# Nanobody substitutions against a Gemmiger DUF3232 protein

The target was a DUF3232 domain-containing protein from Gemmiger, possibly a single domain of it. The site was a largely helical surface that mixed hydrophobic side chains with polar and charged ones.

Target sequence: MTNIEKIKQLAGAVDTDLQEEVESVIINAGKYVAAVTTMECAALNLQNRKGEDYRSEVSRTDTARSRVHNAFIDSVNFANKLADSFGTEKIYTGGPERRDYGDFAFAIVKEIYDNRQ

Starting nanobody sequence: QVQLVESGGGLVQAGGSLRLSCAASESSVLILVMGWFRQAPGPEREFVATIIAFIGGTYYRNSVKGRFTISRDNAKNTVYLQMNNMKPEDTAVYYCAAMVYNFDSPSRFQEYWGQGTQVTVSS

This is the structural model for those sequences.
Amino acid sequence: MTNIEKIKQLAGAVDTDLQEEVESVIINAGKYVAAVTTMECAALNLQNRKGEDYRSEVSRTDTARSRVHNAFIDSVNFANKLADSFGTEKIYTGGPERRDYGDFAFAIVKEIYDNRQ
Amino acid sequence: QVQLVESGGGLVQAGGSLRLSCAASESSVLILVMGWFRQAPGPEREFVATIIAFIGGTYYRNSVKGRFTISRDNAKNTVYLQMNNMKPEDTAVYYCAAMVYNFDSPSRFQEYWGQGTQVTVSS
Repeated sequence: MTNIEKIKQLAGAVDTDLQEEVESVIINAGKYVAAVTTMECAALNLQNRKGEDYRSEVSRTDTARSRVHNAFIDSVNFANKLADSFGTEKIYTGGPERRDYGDFAFAIVKEIYDNRQ
Repeated sequence: QVQLVESGGGLVQAGGSLRLSCAASESSVLILVMGWFRQAPGPEREFVATIIAFIGGTYYRNSVKGRFTISRDNAKNTVYLQMNNMKPEDTAVYYCAAMVYNFDSPSRFQEYWGQGTQVTVSS
């Protein structure tokens, strides 16, 4: 099963008011990947324009990235607790580090893109 | 490994138009950003335009806003730069660039560059 299929399976197993919480994992993965991509794009665009604008743009995008990273991690951990409570497979069994969760978010987004082809 | 193949460069009269294309070859990575940089005589490449692959956000150097348009064909992993109302100061070697997420790379994020295509704007 793909990551998205596991998330959808859990969403089908929980109470109706928890379905949006479970499906928010996919939305939060998208937000995290977008924030990281915006930061990487800013870094690429400003390679030879060092100074105040560069530092300000990098600091702003890094703060947004950290915020959505936390939200994604929290939504994954909550979904895994729901999986335990409702007797379904955990949606995430990877490593415990923030980077491991980051890899999970990018895997979810890649599944979205591969399916749009 | 990502390979970037540029095309569409050449000679154009001032006020004219050109369209650059850049195709990325590789399906094992997630392309995050694609864009264009240019180098006139001098040591540094300068930013021209970038596009975020999956949300479509675009960014432009101020001197090209309103004249240049970046766009992307997601199905073909191809980015385009439409250059209108060209000026002699747009003369440069134009490079395609990509930032990718590579699940198999220890660093994850990798930056790739094309070989460049010459654009010359005559008076």

Every structure and binding outcome described here was computed rather than measured. Numbering is sequential along each chain and follows no antibody scheme. Each design was made from the parent sequence, meaning the best-ranked binder up to that point.

## 1. T50L+Y101M

T50L+Y101M ranked far worse than the starting sequence. Binder Thr50 in CDR2 had hydrogen-bonded to target Asn45, while Tyr101 in CDR3 had hydrogen-bonded to target Asp103 and rested against Phe106. Both substitutions removed a hydroxyl, a plausible cause, but the variant could not be placed reliably on the target.

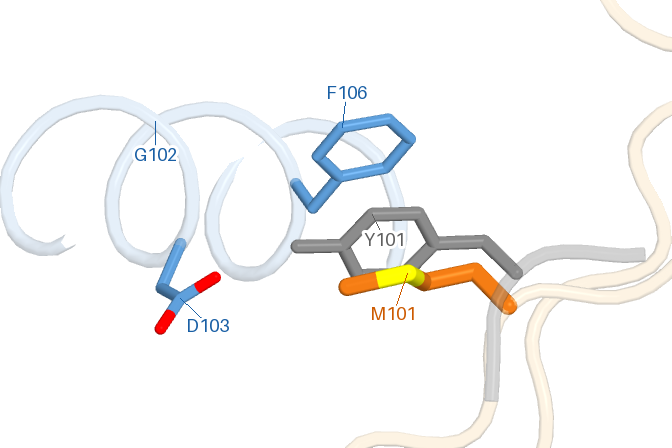
Y101M near target Gly102, Asp103 and Phe106, with the old side chain gray, the new one orange and target residues blue. Only one of the repeated predictions is pictured each time, with dashes for its possible hydrogen bonds; the text goes by what most predictions agree on, which may be fewer bonds.

## 2. I52K+M99K

I52K+M99K was predicted to be beneficial and became the parent sequence. In CDR2, Lys52 kept isoleucine's contacts with target Thr37 and Cys41 and hydrogen-bonded to Thr38. In CDR3, Met99 had only grazed target Glu40, whereas lysine formed a salt bridge with it and lay against target Leu44. Lysine's long stem and charged tip probably suited this mixed surface, although neither substitution was tested alone.

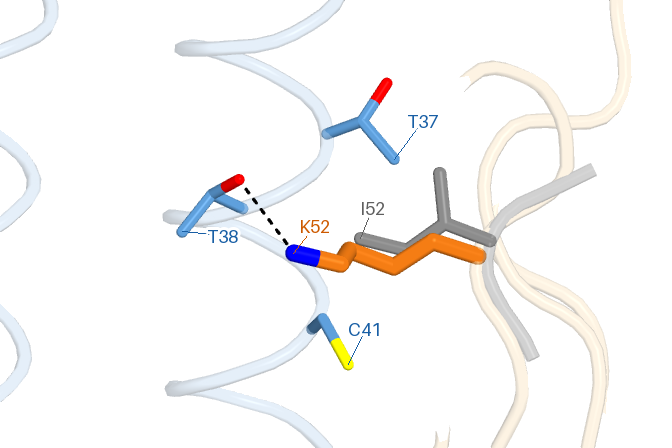
I52K beside target Thr37, Thr38 and Cys41.

## 3. S28N+G56P

S28N+G56P ranked better and was carried forward. Neither original residue had touched the target consistently. Afterwards, Asn28 in CDR1 merely brushed target Lys110, and Pro56 in CDR2 still had no lasting partner. These contacts did not explain the gain, though proline may have stiffened its loop.

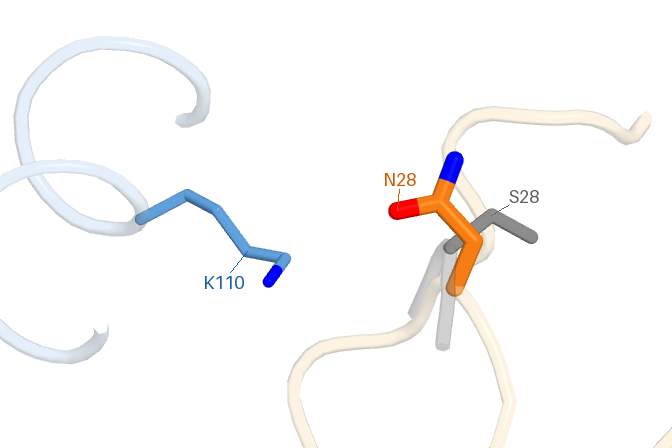
S28N near target Lys110.

## 4. L30E+L32F+F54L+I55P

L30E+L32F+F54L+I55P was predicted to be strongly deleterious. In CDR1, Glu30 turned a packing contact with target Lys110 into a salt bridge but approached the like-charged Asp114, while binder Phe32 exchanged target Thr37 for Val33 and Phe106. In CDR2, Leu54 lost target Tyr113 and made a backbone hydrogen bond to Thr37, and binder Pro55 stayed on target Ala34. Charge repulsion or altered loop shape may have been responsible.

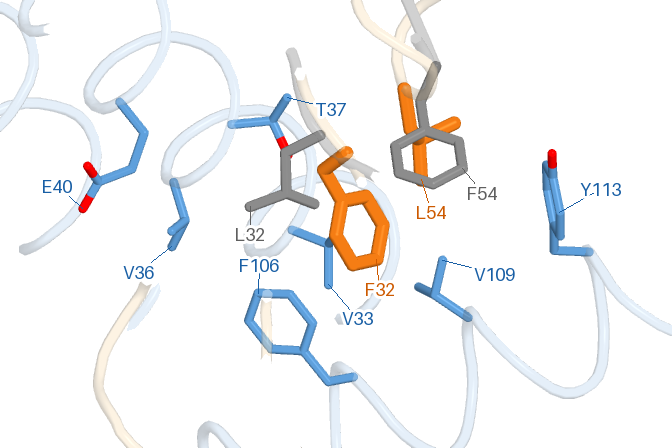
F54L and L32F among target Val33, Thr37, Phe106 and Tyr113.

## 5. L30H+I55A

L30H+I55A ranked worse than the parent sequence. Binder residue 30 moved from target Lys110 to Val33, Phe106 and Tyr113. Binder Ala55 no longer reached target Ala34, so the loss of a small hydrophobic contact may have contributed.

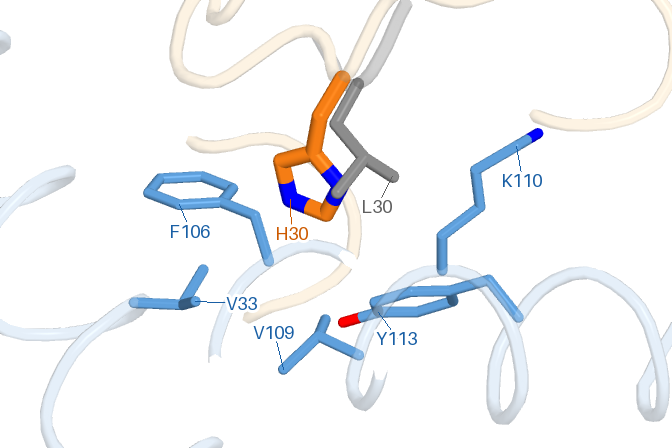
L30H with target Val33, Phe106, Lys110 and Tyr113.

## 6. S107A+F109L

The prediction for S107A+F109L was neutral, and the parent sequence stayed. In CDR3, residue 107 only skimmed target Arg99 as either serine or alanine. Binder Leu109 kept target Val36 and traded Phe106 for Glu40. Binder Leu32 picked up target Phe106, perhaps compensating.

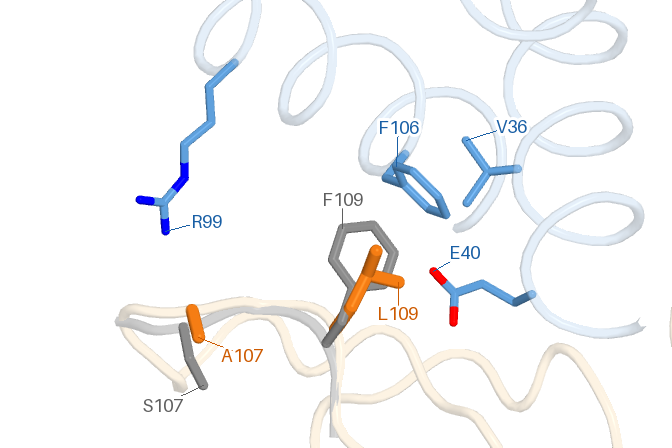
F109L and S107A near target Val36, Glu40, Arg99 and Phe106.

## 7. V29T+F54L+N102D+F109L

V29T+F54L+N102D+F109L ranked better and became the parent sequence. In CDR1, Thr29 gained a backbone hydrogen bond to target Lys110, where valine had made no stable contact. Binder Leu54 left target Val33 but stayed against Tyr113, adding a backbone hydrogen bond to it. Residue 102 in CDR3 remained without a partner, and binder Leu109 again met target Val36 and Glu40.

Binder Leu30 and Leu32 also gained packing against target Val109 and Phe106, respectively. A closer fit along that helix may explain the improvement, but no single substitution could be credited.

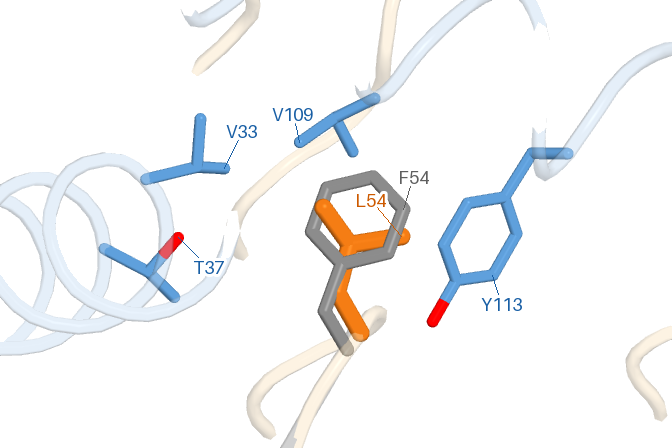
F54L among target Val33, Thr37, Val109 and Tyr113.

## 8. Y59P+F103L

With Y59P+F103L, the design ranked far worse. Phe103 in CDR3 had spanned target Phe106, Ala107 and Lys110, whereas leucine reached only target Asp103. In CDR2, Pro59 retained little of tyrosine's packing against target Cys41, and binder Lys52 lost its hold on target Thr38. Both lost aromatic surface and backbone distortion by proline were plausible causes.

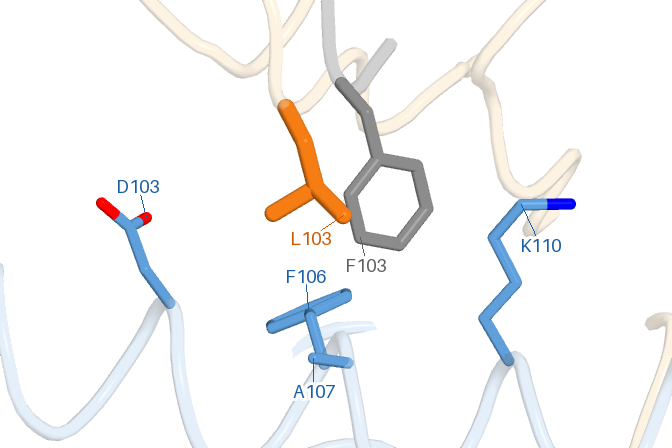
F103L beside target Asp103, Phe106, Ala107 and Lys110.

## 9. F103E+P106D

F103E+P106D was predicted to be deleterious. Binder Glu103 kept none of phenylalanine's contacts, while residue 106 in CDR3 retained its backbone hydrogen bond to target Arg99. A carboxylate was probably a poor match for the largely nonpolar patch that the ring had covered, despite target Lys110 nearby.

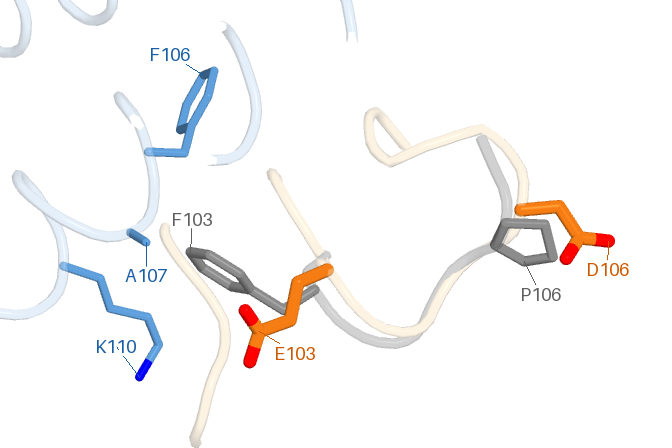
F103E and P106D with target Phe106, Ala107 and Lys110.

## 10. L32R+Y101R

L32R+Y101R ranked worse. Binder Arg32 gave up target Thr37 and formed a salt bridge with Glu40. Binder Arg101 replaced tyrosine's hydrogen bond to target Asp103 with a salt bridge but lost Phe106. The nanobody shifted on the target, which suggested that the new charge pairs came at the expense of the existing fit.

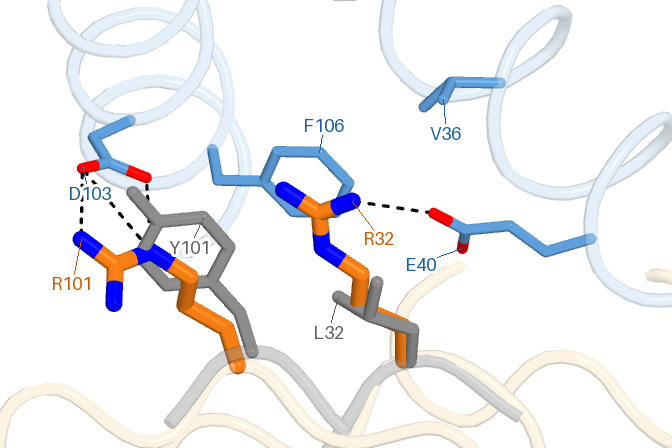
L32R and Y101R near target Glu40, Asp103 and Phe106, with the old binder superimposed on the new pose.

## 11. L30F+L109F

L30F+L109F was predicted to be deleterious. Binder Phe30 kept target Phe106 and Val109 but exchanged Lys110 for Tyr113, and binder Phe109 returned from target Glu40 to Phe106. The backbone hydrogen bonds of binder Thr29 and Leu54 disappeared, possibly because the larger rings displaced nearby loops.

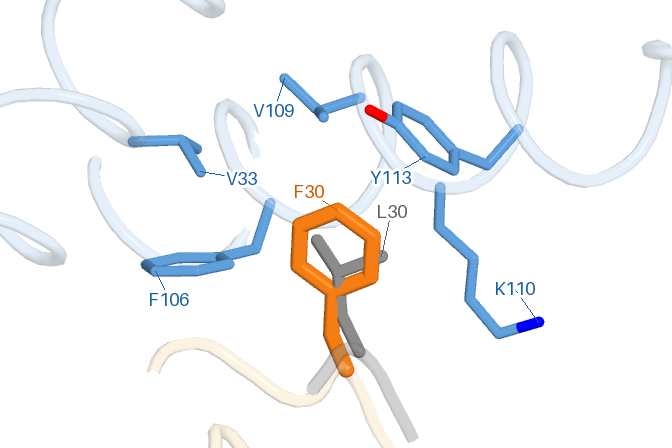
L30F among target Phe106, Val109, Lys110 and Tyr113.

## 12. Y59S+F103Q

The design carrying Y59S+F103Q ranked worse. Binder Ser59 swapped packing against target Cys41 for a hydrogen bond to Asn45, and binder Gln103 made no lasting contact. An uncharged polar side chain thus also seemed unable to stand in for the phenylalanine.

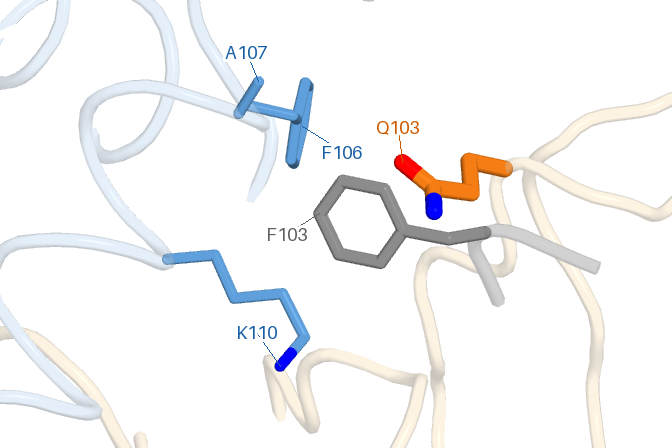
F103Q near target Phe106, Ala107 and Lys110.

## 13. T29V+K52P

T29V+K52P ranked about level with the parent sequence and was not kept. Binder Val29 lost the backbone hydrogen bond to target Lys110. Binder Pro52 lost the bond to target Thr38 and only grazed Thr37 and Cys41. Those bonds were apparently dispensable, or were offset by new packing of binder Leu30 and Ile55 against target Tyr113 and Thr38, respectively.

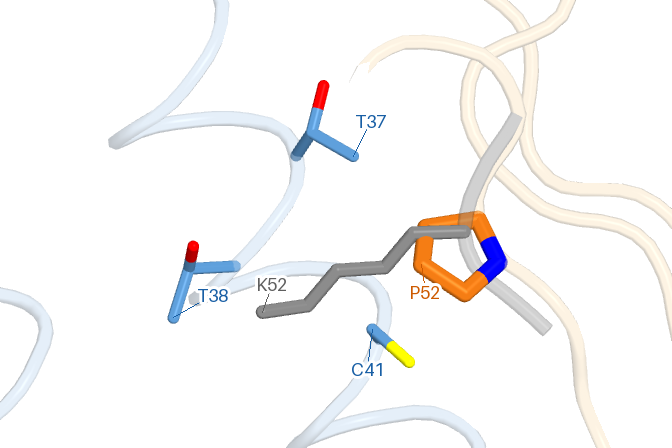
K52P beside target Thr37, Thr38 and Cys41.

## 14. L30V+L54I

L30V+L54I was predicted to be neutral, leaving the parent sequence in place. Binder Val30 lost target Val109 but held Phe106 and Lys110. Binder Ile54 preserved the packing and backbone bond with target Tyr113 and added Val33. Both positions seemed to tolerate modest changes in aliphatic shape.

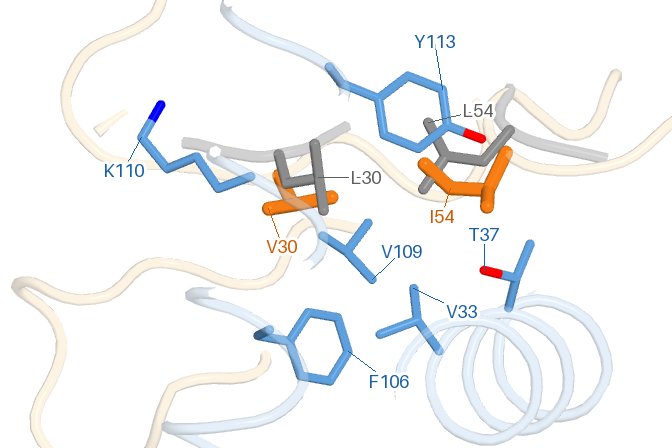
L30V and L54I with target Val33, Phe106, Lys110 and Tyr113.

## 15. L32P+F103V

L32P+F103V ranked far worse. Binder Pro32 kept target Thr37 but lost Phe106, and binder Val103 no longer engaged the target. Withdrawing both side chains from target Phe106 was a likely cause, and proline may also have reshaped CDR1, where Thr29 and Leu30 lost contacts.

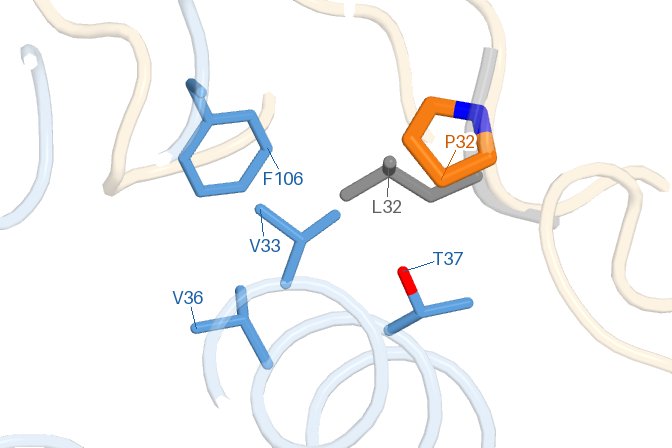
L32P among target Val33, Val36, Thr37 and Phe106.

## 16. L54V+I55V

L54V+I55V left the ranking about unchanged and was not adopted. Binder Val54 touched target Val33 in place of Tyr113, and binder Val55 kept target Ala34 but lost Thr37. Smaller hydrophobic residues appeared sufficient here, even without the backbone bond to target Tyr113.

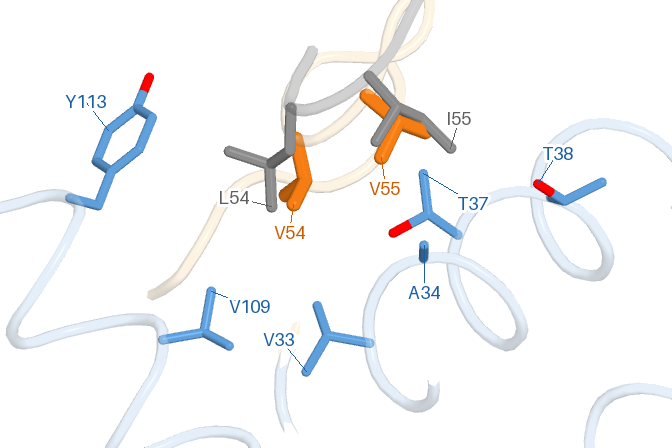
L54V and I55V near target Val33, Ala34, Thr37 and Tyr113.

## The best design and what the target favored

Design 7 was the best overall and ranked far better than the start, with a confidently predicted interface. It carried S28N+V29T+I52K+F54L+G56P+M99K+N102D+F109L.

Final sequence: QVQLVESGGGLVQAGGSLRLSCAASESNTLILVMGWFRQAPGPEREFVATIKALIPGTYYRNSVKGRFTISRDNAKNTVYLQMNNMKPEDTAVYYCAAKVYDFDSPSRLQEYWGQGTQVTVSS

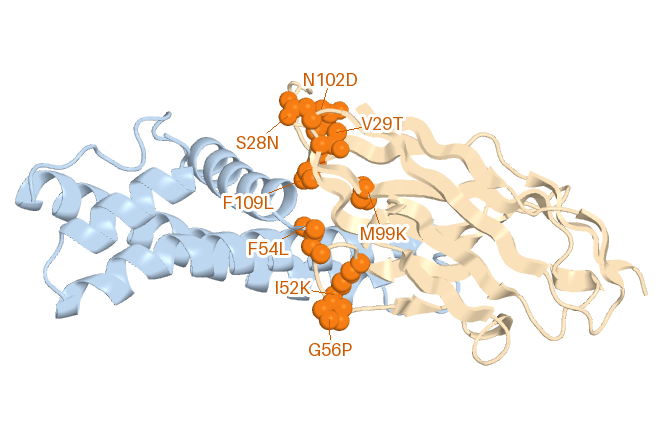
The final complex, with the target pale blue, the binder pale orange and side chains that differ from the start as orange spheres.

The predictions favored hydrophobic cover around target Phe106, supplied by aliphatic residues at binder positions 30 and 32 and aromatic ones at 101 and 103. Every design that replaced binder Leu32, Tyr101 or Phe103 ranked worse, although each also carried other substitutions.

Around that patch, the favored designs paired binder Lys99 with target Glu40, binder Tyr101 and Arg108 with target Asp103, and binder Thr50 with target Asn45. Binder Val33, Phe37 and Tyr59 covered target Cys41 and Leu44. Binder positions 52, 54 and 109 were more permissive, and position 55 accepted valine.

The predictions argued against aliphatic or polar replacements for binder Phe103, proline at 32 or 59, and rings or negative charge at 30. They also disfavored giving up established packing for an extra salt bridge or hydrogen bond.